# Antibody Fv designs against PyrR 1

The target is bifunctional protein PyrR 1, possibly a single domain of it.

Target sequence: MAREVVDAMTMRRALTRITYEIIEQNKGVGNLVFIGIKTRGIFLAQRLAQRLKQLEGVDVPVGSLDITLYRDDHHAVDVAGQAKLNGADIPVDINGKHVILVDDVLFTGRTVRAALDALMDHGRPAKISLAVLVDRGHRELPIRPDFIGKNIPTALDEQVSVALEEHDGHDGISIEKLEE

Starting Fv, numbered sequentially along each chain: VH: EVQLQQSGPELVQPGASVKISCKTSGYTFTIYSMHWVKQSHGKSLEWIGGIQPWFGYASYKQSFKDKATLTVDKSSSTAYMELNSLTSEDSAVYYCATGPRMYWGQGTLVTVSA VL: DILLTQSPAILSVSPGERVSFSCRASQSVFSALHWFQQRINGSPRLLIEYASKPLSGIPSRFSGSGSGTDFTLTINSVESEDIADYYCQQSFSFLKTFGSGTKLEIK

All structures and binding effects here are computed estimates that only experiments could confirm.

## Loops facing D121 and H122

The first candidate combines H:Q52Y and L:F92S (H: and L: mark the binder's heavy and light chains; unprefixed residues are the target's). It ranks lower than the starting design. H:Q52 only grazes Q46 and V62, while L:F92 rests against D121, H122 and G123. Serine cannot cover the surface of that ring, but the candidate has no reliable pose, so either replacement could be responsible.

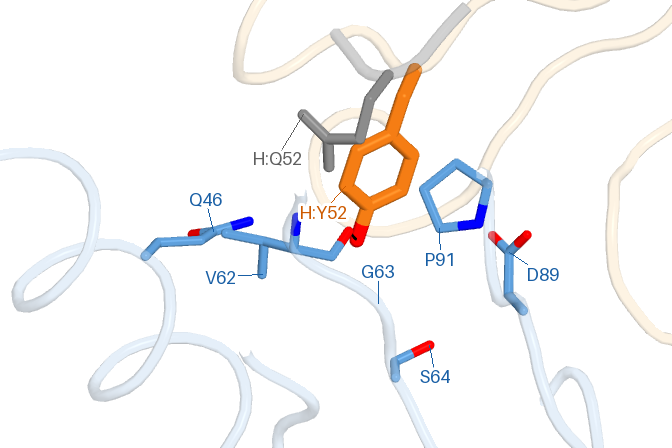
H:Q52Y near Q46, V62, D89 and P91, with the old side chain gray, the new one orange and target residues blue. The close-ups each come from a single predicted structure, whose polar contacts are dashed; the text follows the consensus of the predictions, so the two can differ.

L:S31N, L:K53I and L:S91Q together come out behind in the prediction. In the parent sequence, the backbones of L:S31 and L:S91 hydrogen-bond to D121 and H122 respectively, and L:K53 brushes L85. Backbone bonds can in principle survive a new side chain, and with the pose uncertain, the contacts do not explain the setback.

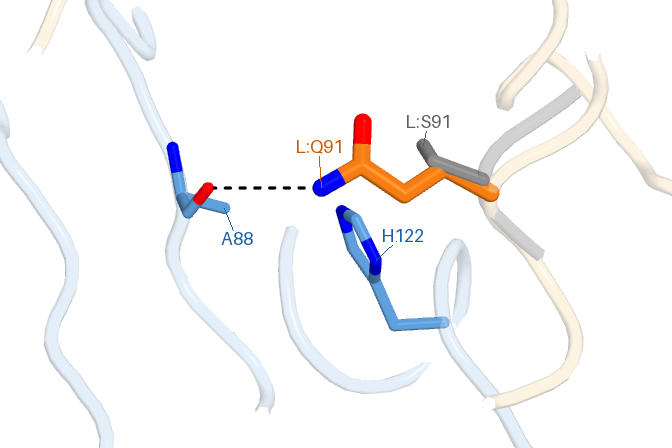
L:S91Q beside the target's A88 and H122.

With L:E49Q, L:Y50R and L:S91Q, the score is about level. Framework position L:49 goes from marginal contact to a hydrogen bond with the N86 backbone. L:R50 still touches L85, but trades tyrosine's packing on D121 and H122, and its hydrogen bond to H122, for a salt bridge with D121. L:Q91 keeps the backbone bond to H122, while L:A32 loses contact with D121. Gains and losses appear to cancel, and the parent sequence stays.

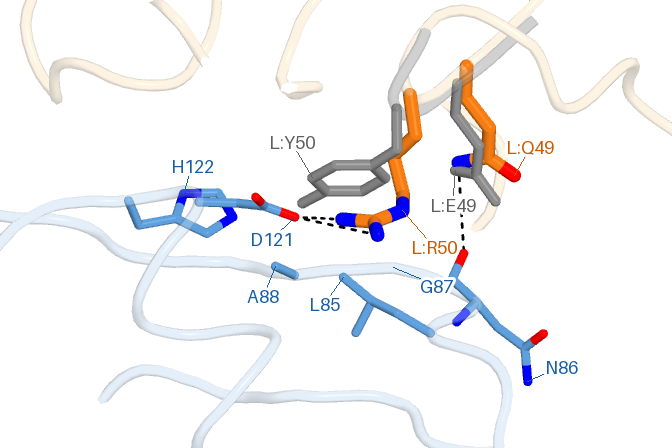
L:Y50R and L:E49Q with L85, N86, D121 and H122.

## CDR-H1, CDR-H2 and the rings of CDR-L3

The pair H:I31S and L:F94L is predicted to bind far more weakly. H:I31 supplies a hydrophobic contact with I42 and F43 on a target helix, and L:F94 lies against V92 and D93. Both replacements remove nonpolar surface, a plausible cause, though no dependable pose emerges to separate them.

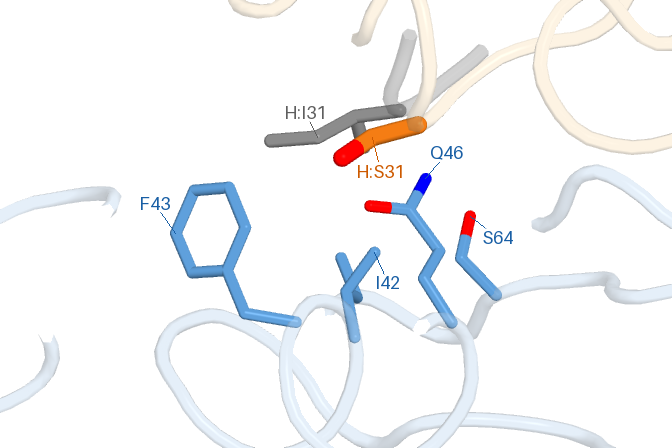
H:I31S laid onto the parent's pose, near I42, F43 and Q46.

H:S33I with L:P54L falls far behind in the prediction. H:S33 hydrogen-bonds to D89 through both backbone and side chain, whereas L:P54 has no stable target contact. The new pose is unresolved, but isoleucine has no hydroxyl to offer the carboxylate, making H:S33I the likelier cause.

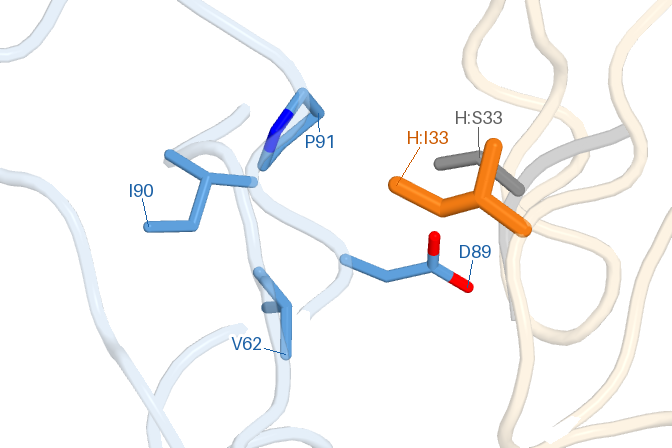
H:S33I beside D89, I90 and P91.

Replacements H:W54K and L:F92Q are expected to reduce affinity sharply. H:W54 lies along helix residues Q46 and Q50, and L:F92 covers D121 through G123. Flexible polar chains probably substitute poorly for these flat rings, although the model cannot place this candidate with confidence.

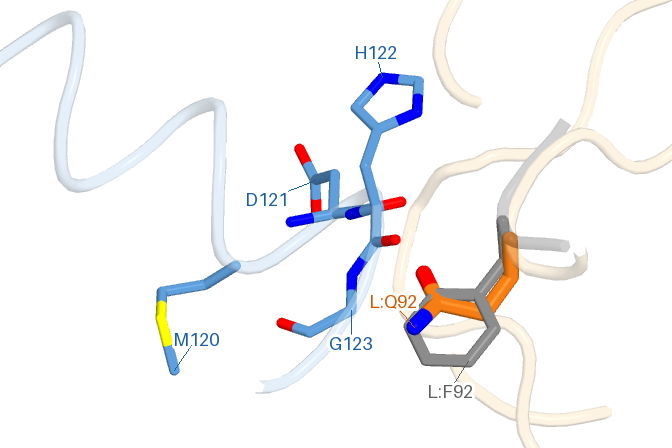
L:F92Q laid onto the parent's pose, near D121, H122 and G123.

A candidate carrying H:Y32K and L:F92N is far inferior by the score. H:Y32 makes only light contact with K38, S64, D66 and D89, and the L:F92 ring is again removed. No trustworthy pose results. Serine, glutamine and asparagine at L:92 all accompany losses, suggesting that the ring matters, but none is tested alone.

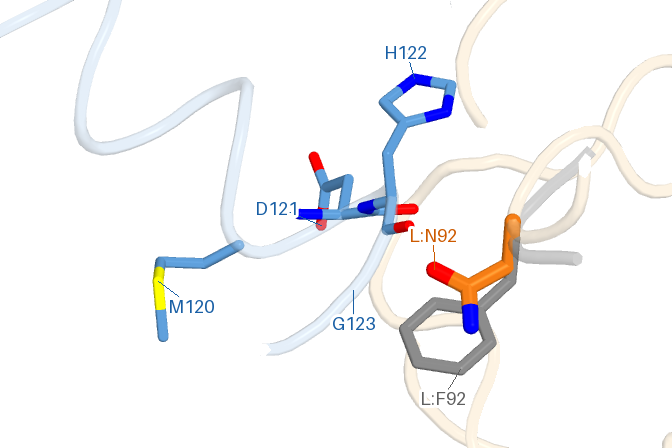
L:F92N laid onto the parent's pose, with M120 through G123.

L:S91H plus L:F94Y ranks lower. These positions provide the backbone bond to H122 and the packing on V92 and D93. Size alone is a poor explanation at L:91, where glutamine was accommodated earlier, and tyrosine preserves the ring at L:94. Without a settled pose, the cause remains open.

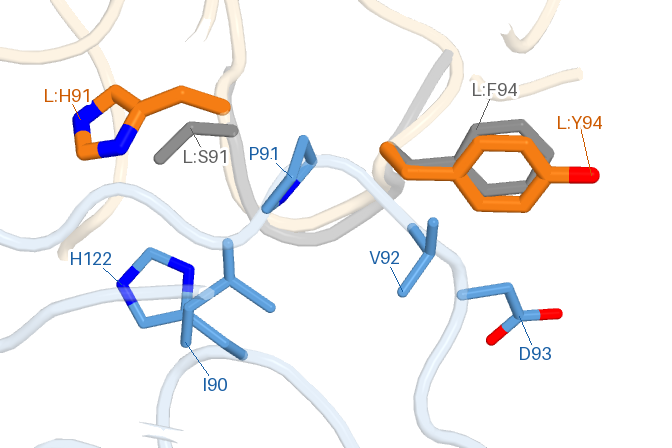
L:F94Y and L:S91H with P91, V92, D93 and H122.

## The light-chain face and neighboring heavy loops

The combination of H:P100S, L:F30R and L:K53T comes out ahead in the prediction. L:F30 lay against R124, whereas L:R30 forms a salt bridge with D121, hydrogen-bonds to the M120 backbone and packs against both residues. Arginine suits a helix end offering an acid and a backbone carbonyl, so it probably contributes, though it is not isolated.

H:S100, like the proline, makes only glancing contact, and L:T53 gives up a faint touch on L85. H:Q52 gains packing on P91, while L:Y50 loses it on D121 and L:F92 on H122. All three replacements enter the parent sequence.

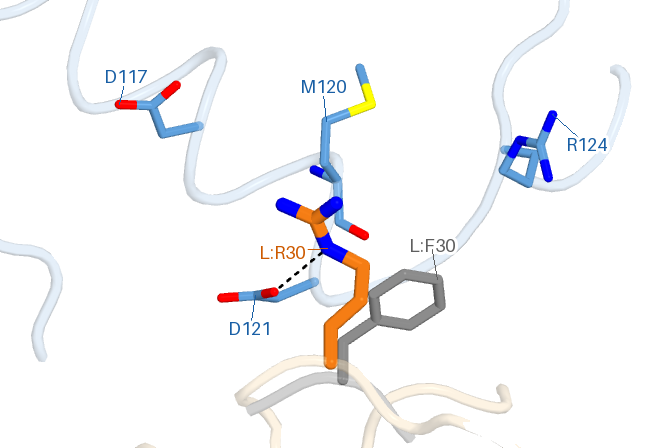
L:F30R among D117, M120, D121 and R124.

L:S31T and L:F94W leave predicted affinity essentially unchanged. L:T31 turns a slight contact with D121 into a hydrogen bond. L:W94 adds one to D93 and keeps the packing on V92 and D93, but loses phenylalanine's contact with P91. L:R30 also ends up near the like-charged R124, which may offset the new bonds. Neither replacement is kept.

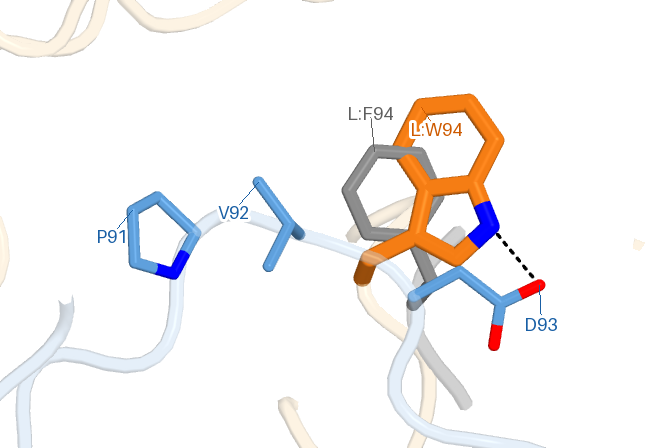
L:F94W against P91, V92 and D93.

H:F55P, H:G99A and L:Y50R give a candidate that probably ranks lower. Proline abandons the H:F55 contacts with A49 and Q50. L:R50 loses tyrosine's packing and hydrogen bond at H122 and lies against Y70, without the D121 salt bridge seen earlier. H:A99 packs on D89 as H:Y32 loses that contact. A new bond from H:Q52 to the V62 backbone and packing of H:T98 on L85 seem insufficient compensation, and the parent sequence stands.

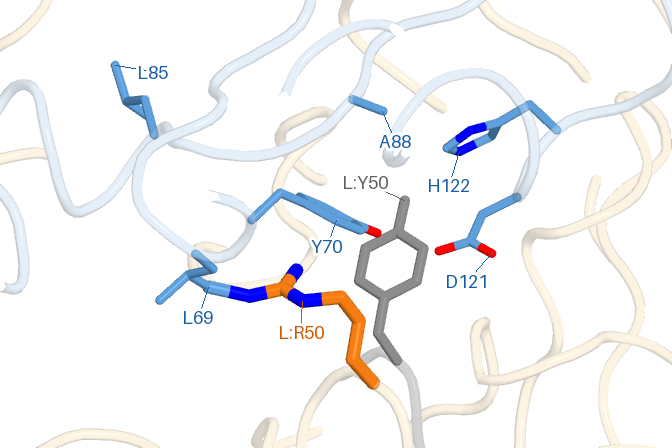
L:Y50R with Y70, L85, D121 and H122.

## The Q46 helix and the D89 loop

With H:W54F and H:Y57K, the Fv is predicted to bind more tightly. Phenylalanine preserves tryptophan's packing on Q46, so a smaller ring appears sufficient. Position H:57 shifts from P61 and V92 to D59, where lysine's positive charge may help, although no salt bridge is modelled. H:T28 also gains contact with F43. Both replacements are carried forward, their separate effects unknown.

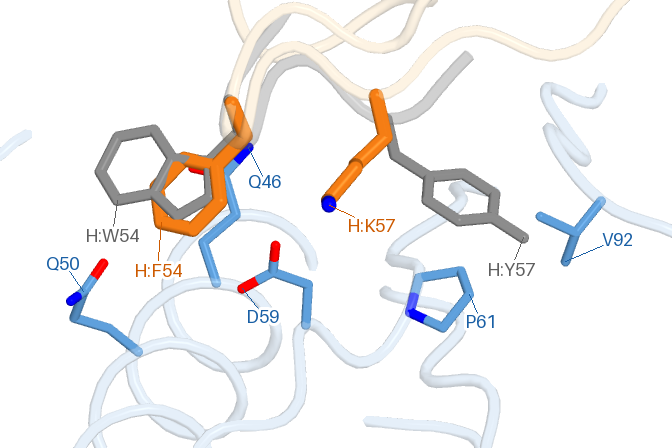
H:W54F and H:Y57K with Q46, Q50, D59, P61 and V92.

H:F55N together with H:R101W ranks about the same. H:N55 merely brushes V60, giving up packing on A49, Q50, K53 and D59. H:W101 loses arginine's salt bridge with D66 and finds no lasting contact. Meanwhile H:Q52 bonds to the V62 backbone and H:F54 reaches A49, so neighbors may be compensating. The parent sequence is retained.

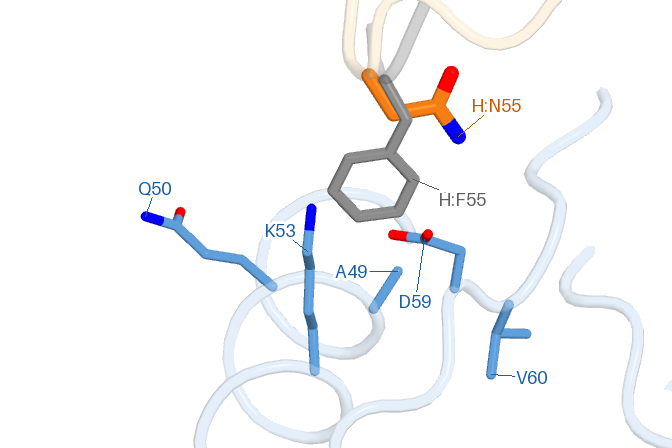
H:F55N near A49, Q50, K53, D59 and V60.

The candidate with H:S33T and L:P54L is superior by the score and becomes the parent sequence. Threonine keeps both hydrogen bonds to D89, and L:54 remains out of steady contact, so the contacts do not explain the gain. The comparison with H:S33I is still useful: both candidates carry L:P54L and a β-branched residue at H:33, but only threonine has a hydroxyl. That points to a need for hydrogen bonding here, although the two parent sequences differ.

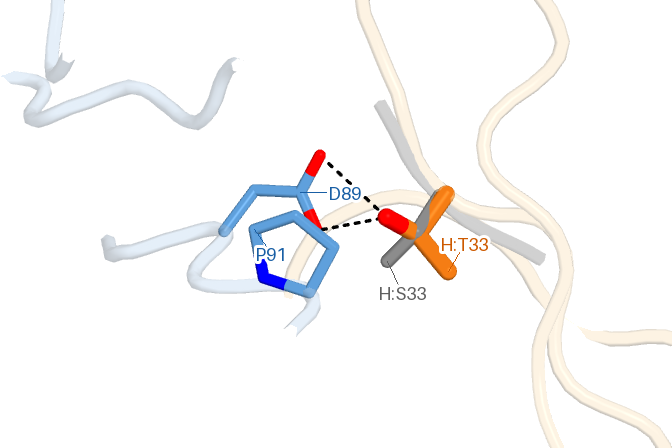
H:S33T beside D89 and P91.

H:R101W and L:K96R are expected to enhance affinity. In this parent sequence H:R101 has no persistent target contact, and neither does the tryptophan. L:K96 only skims I90, whereas the longer arginine hydrogen-bonds to its backbone. H:S100 gains a bond to the A88 backbone, and L:Y50 gains packing on G87. A closer fit to this loop is a plausible explanation, though an indirect effect of tryptophan cannot be excluded. Both replacements are kept.

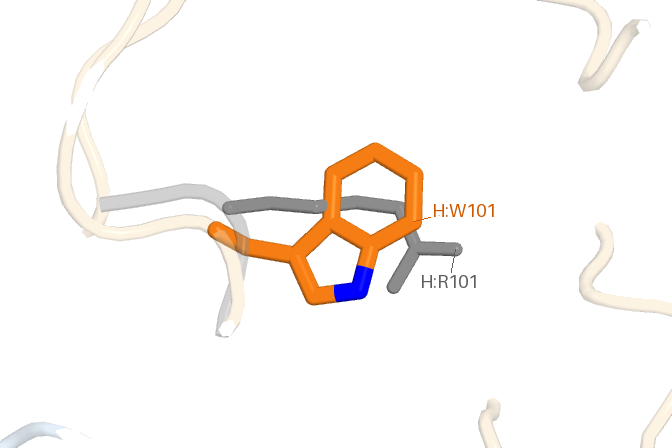
H:R101W, with no target residue close enough to be drawn.

H:F54L and L:L55A make no clear difference to the prediction. H:L54 keeps the packing on Q46 and Q50 and adds V62, while H:T30 gains a hydrogen bond to Q46. Neither residue at L:55 holds a target contact. Nonpolar bulk thus seems to serve at H:54 even without a ring, but the parent sequence stays.

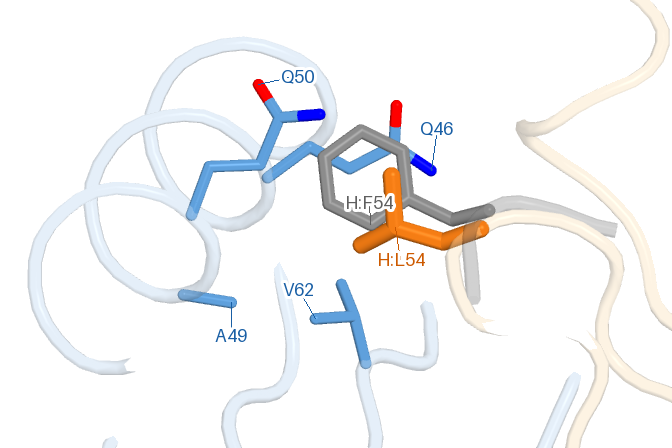
H:F54L with Q46, A49, Q50 and V62.

## The assembled interface

The best design ranks far higher than the start and has a confidently predicted interface. It carries H:S33T, H:W54F, H:Y57K, H:P100S, H:R101W, L:F30R, L:K53T, L:P54L and L:K96R.

Final sequence: VH: EVQLQQSGPELVQPGASVKISCKTSGYTFTIYTMHWVKQSHGKSLEWIGGIQPFFGKASYKQSFKDKATLTVDKSSSTAYMELNSLTSEDSAVYYCATGSWMYWGQGTLVTVSA VL: DILLTQSPAILSVSPGERVSFSCRASQSVRSALHWFQQRINGSPRLLIEYASTLLSGIPSRFSGSGSGTDFTLTINSVESEDIADYYCQQSFSFLRTFGSGTKLEIK

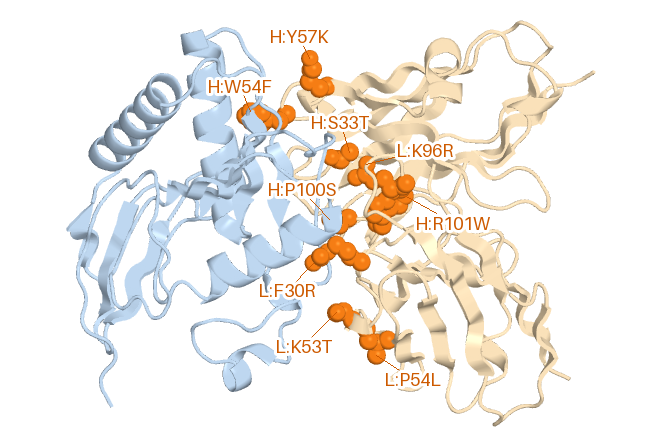
The whole final complex, with the target pale blue, the binder pale orange and side chains that differ from the start as orange spheres.

## What the target wants

Along the helix from I42 to K53, the predictions favor nonpolar cover: H:I31 on I42 and F43, a ring or leucine at H:54 on Q46 and Q50, and H:F55 on A49, Q50, K53 and D59. The H:T30 backbone adds a bond to Q46. H:F55 may be dispensable, since a candidate with asparagine there holds level.

On the loop from G87 to D93, they favor hydrogen-bond donors. A small hydroxyl residue at H:33, threonine in the best design, meets D89, while H:S100 and L:R96 reach the backbones of A88 and I90. H:Y32 packs on D89 and bonds to K38, H:Q52 rests on P91, and L:F94 covers P91 through D93, where tryptophan also appears tolerated.

Around M120 to H122, they favor positive charge with aromatic packing: L:R30 pairs with D121, L:A32 and L:F92 lie against it, and L:Y50 and the L:91 backbone hydrogen-bond to H122.

The predictions argue against losing the H:33 hydroxyl, placing polar residues at L:92, or putting serine at H:31 or lysine at H:32 or H:54. Proline at H:55 is doubtful, and arginine at L:50 shows no advantage. Because every candidate combines replacements, these single-position preferences remain inferences.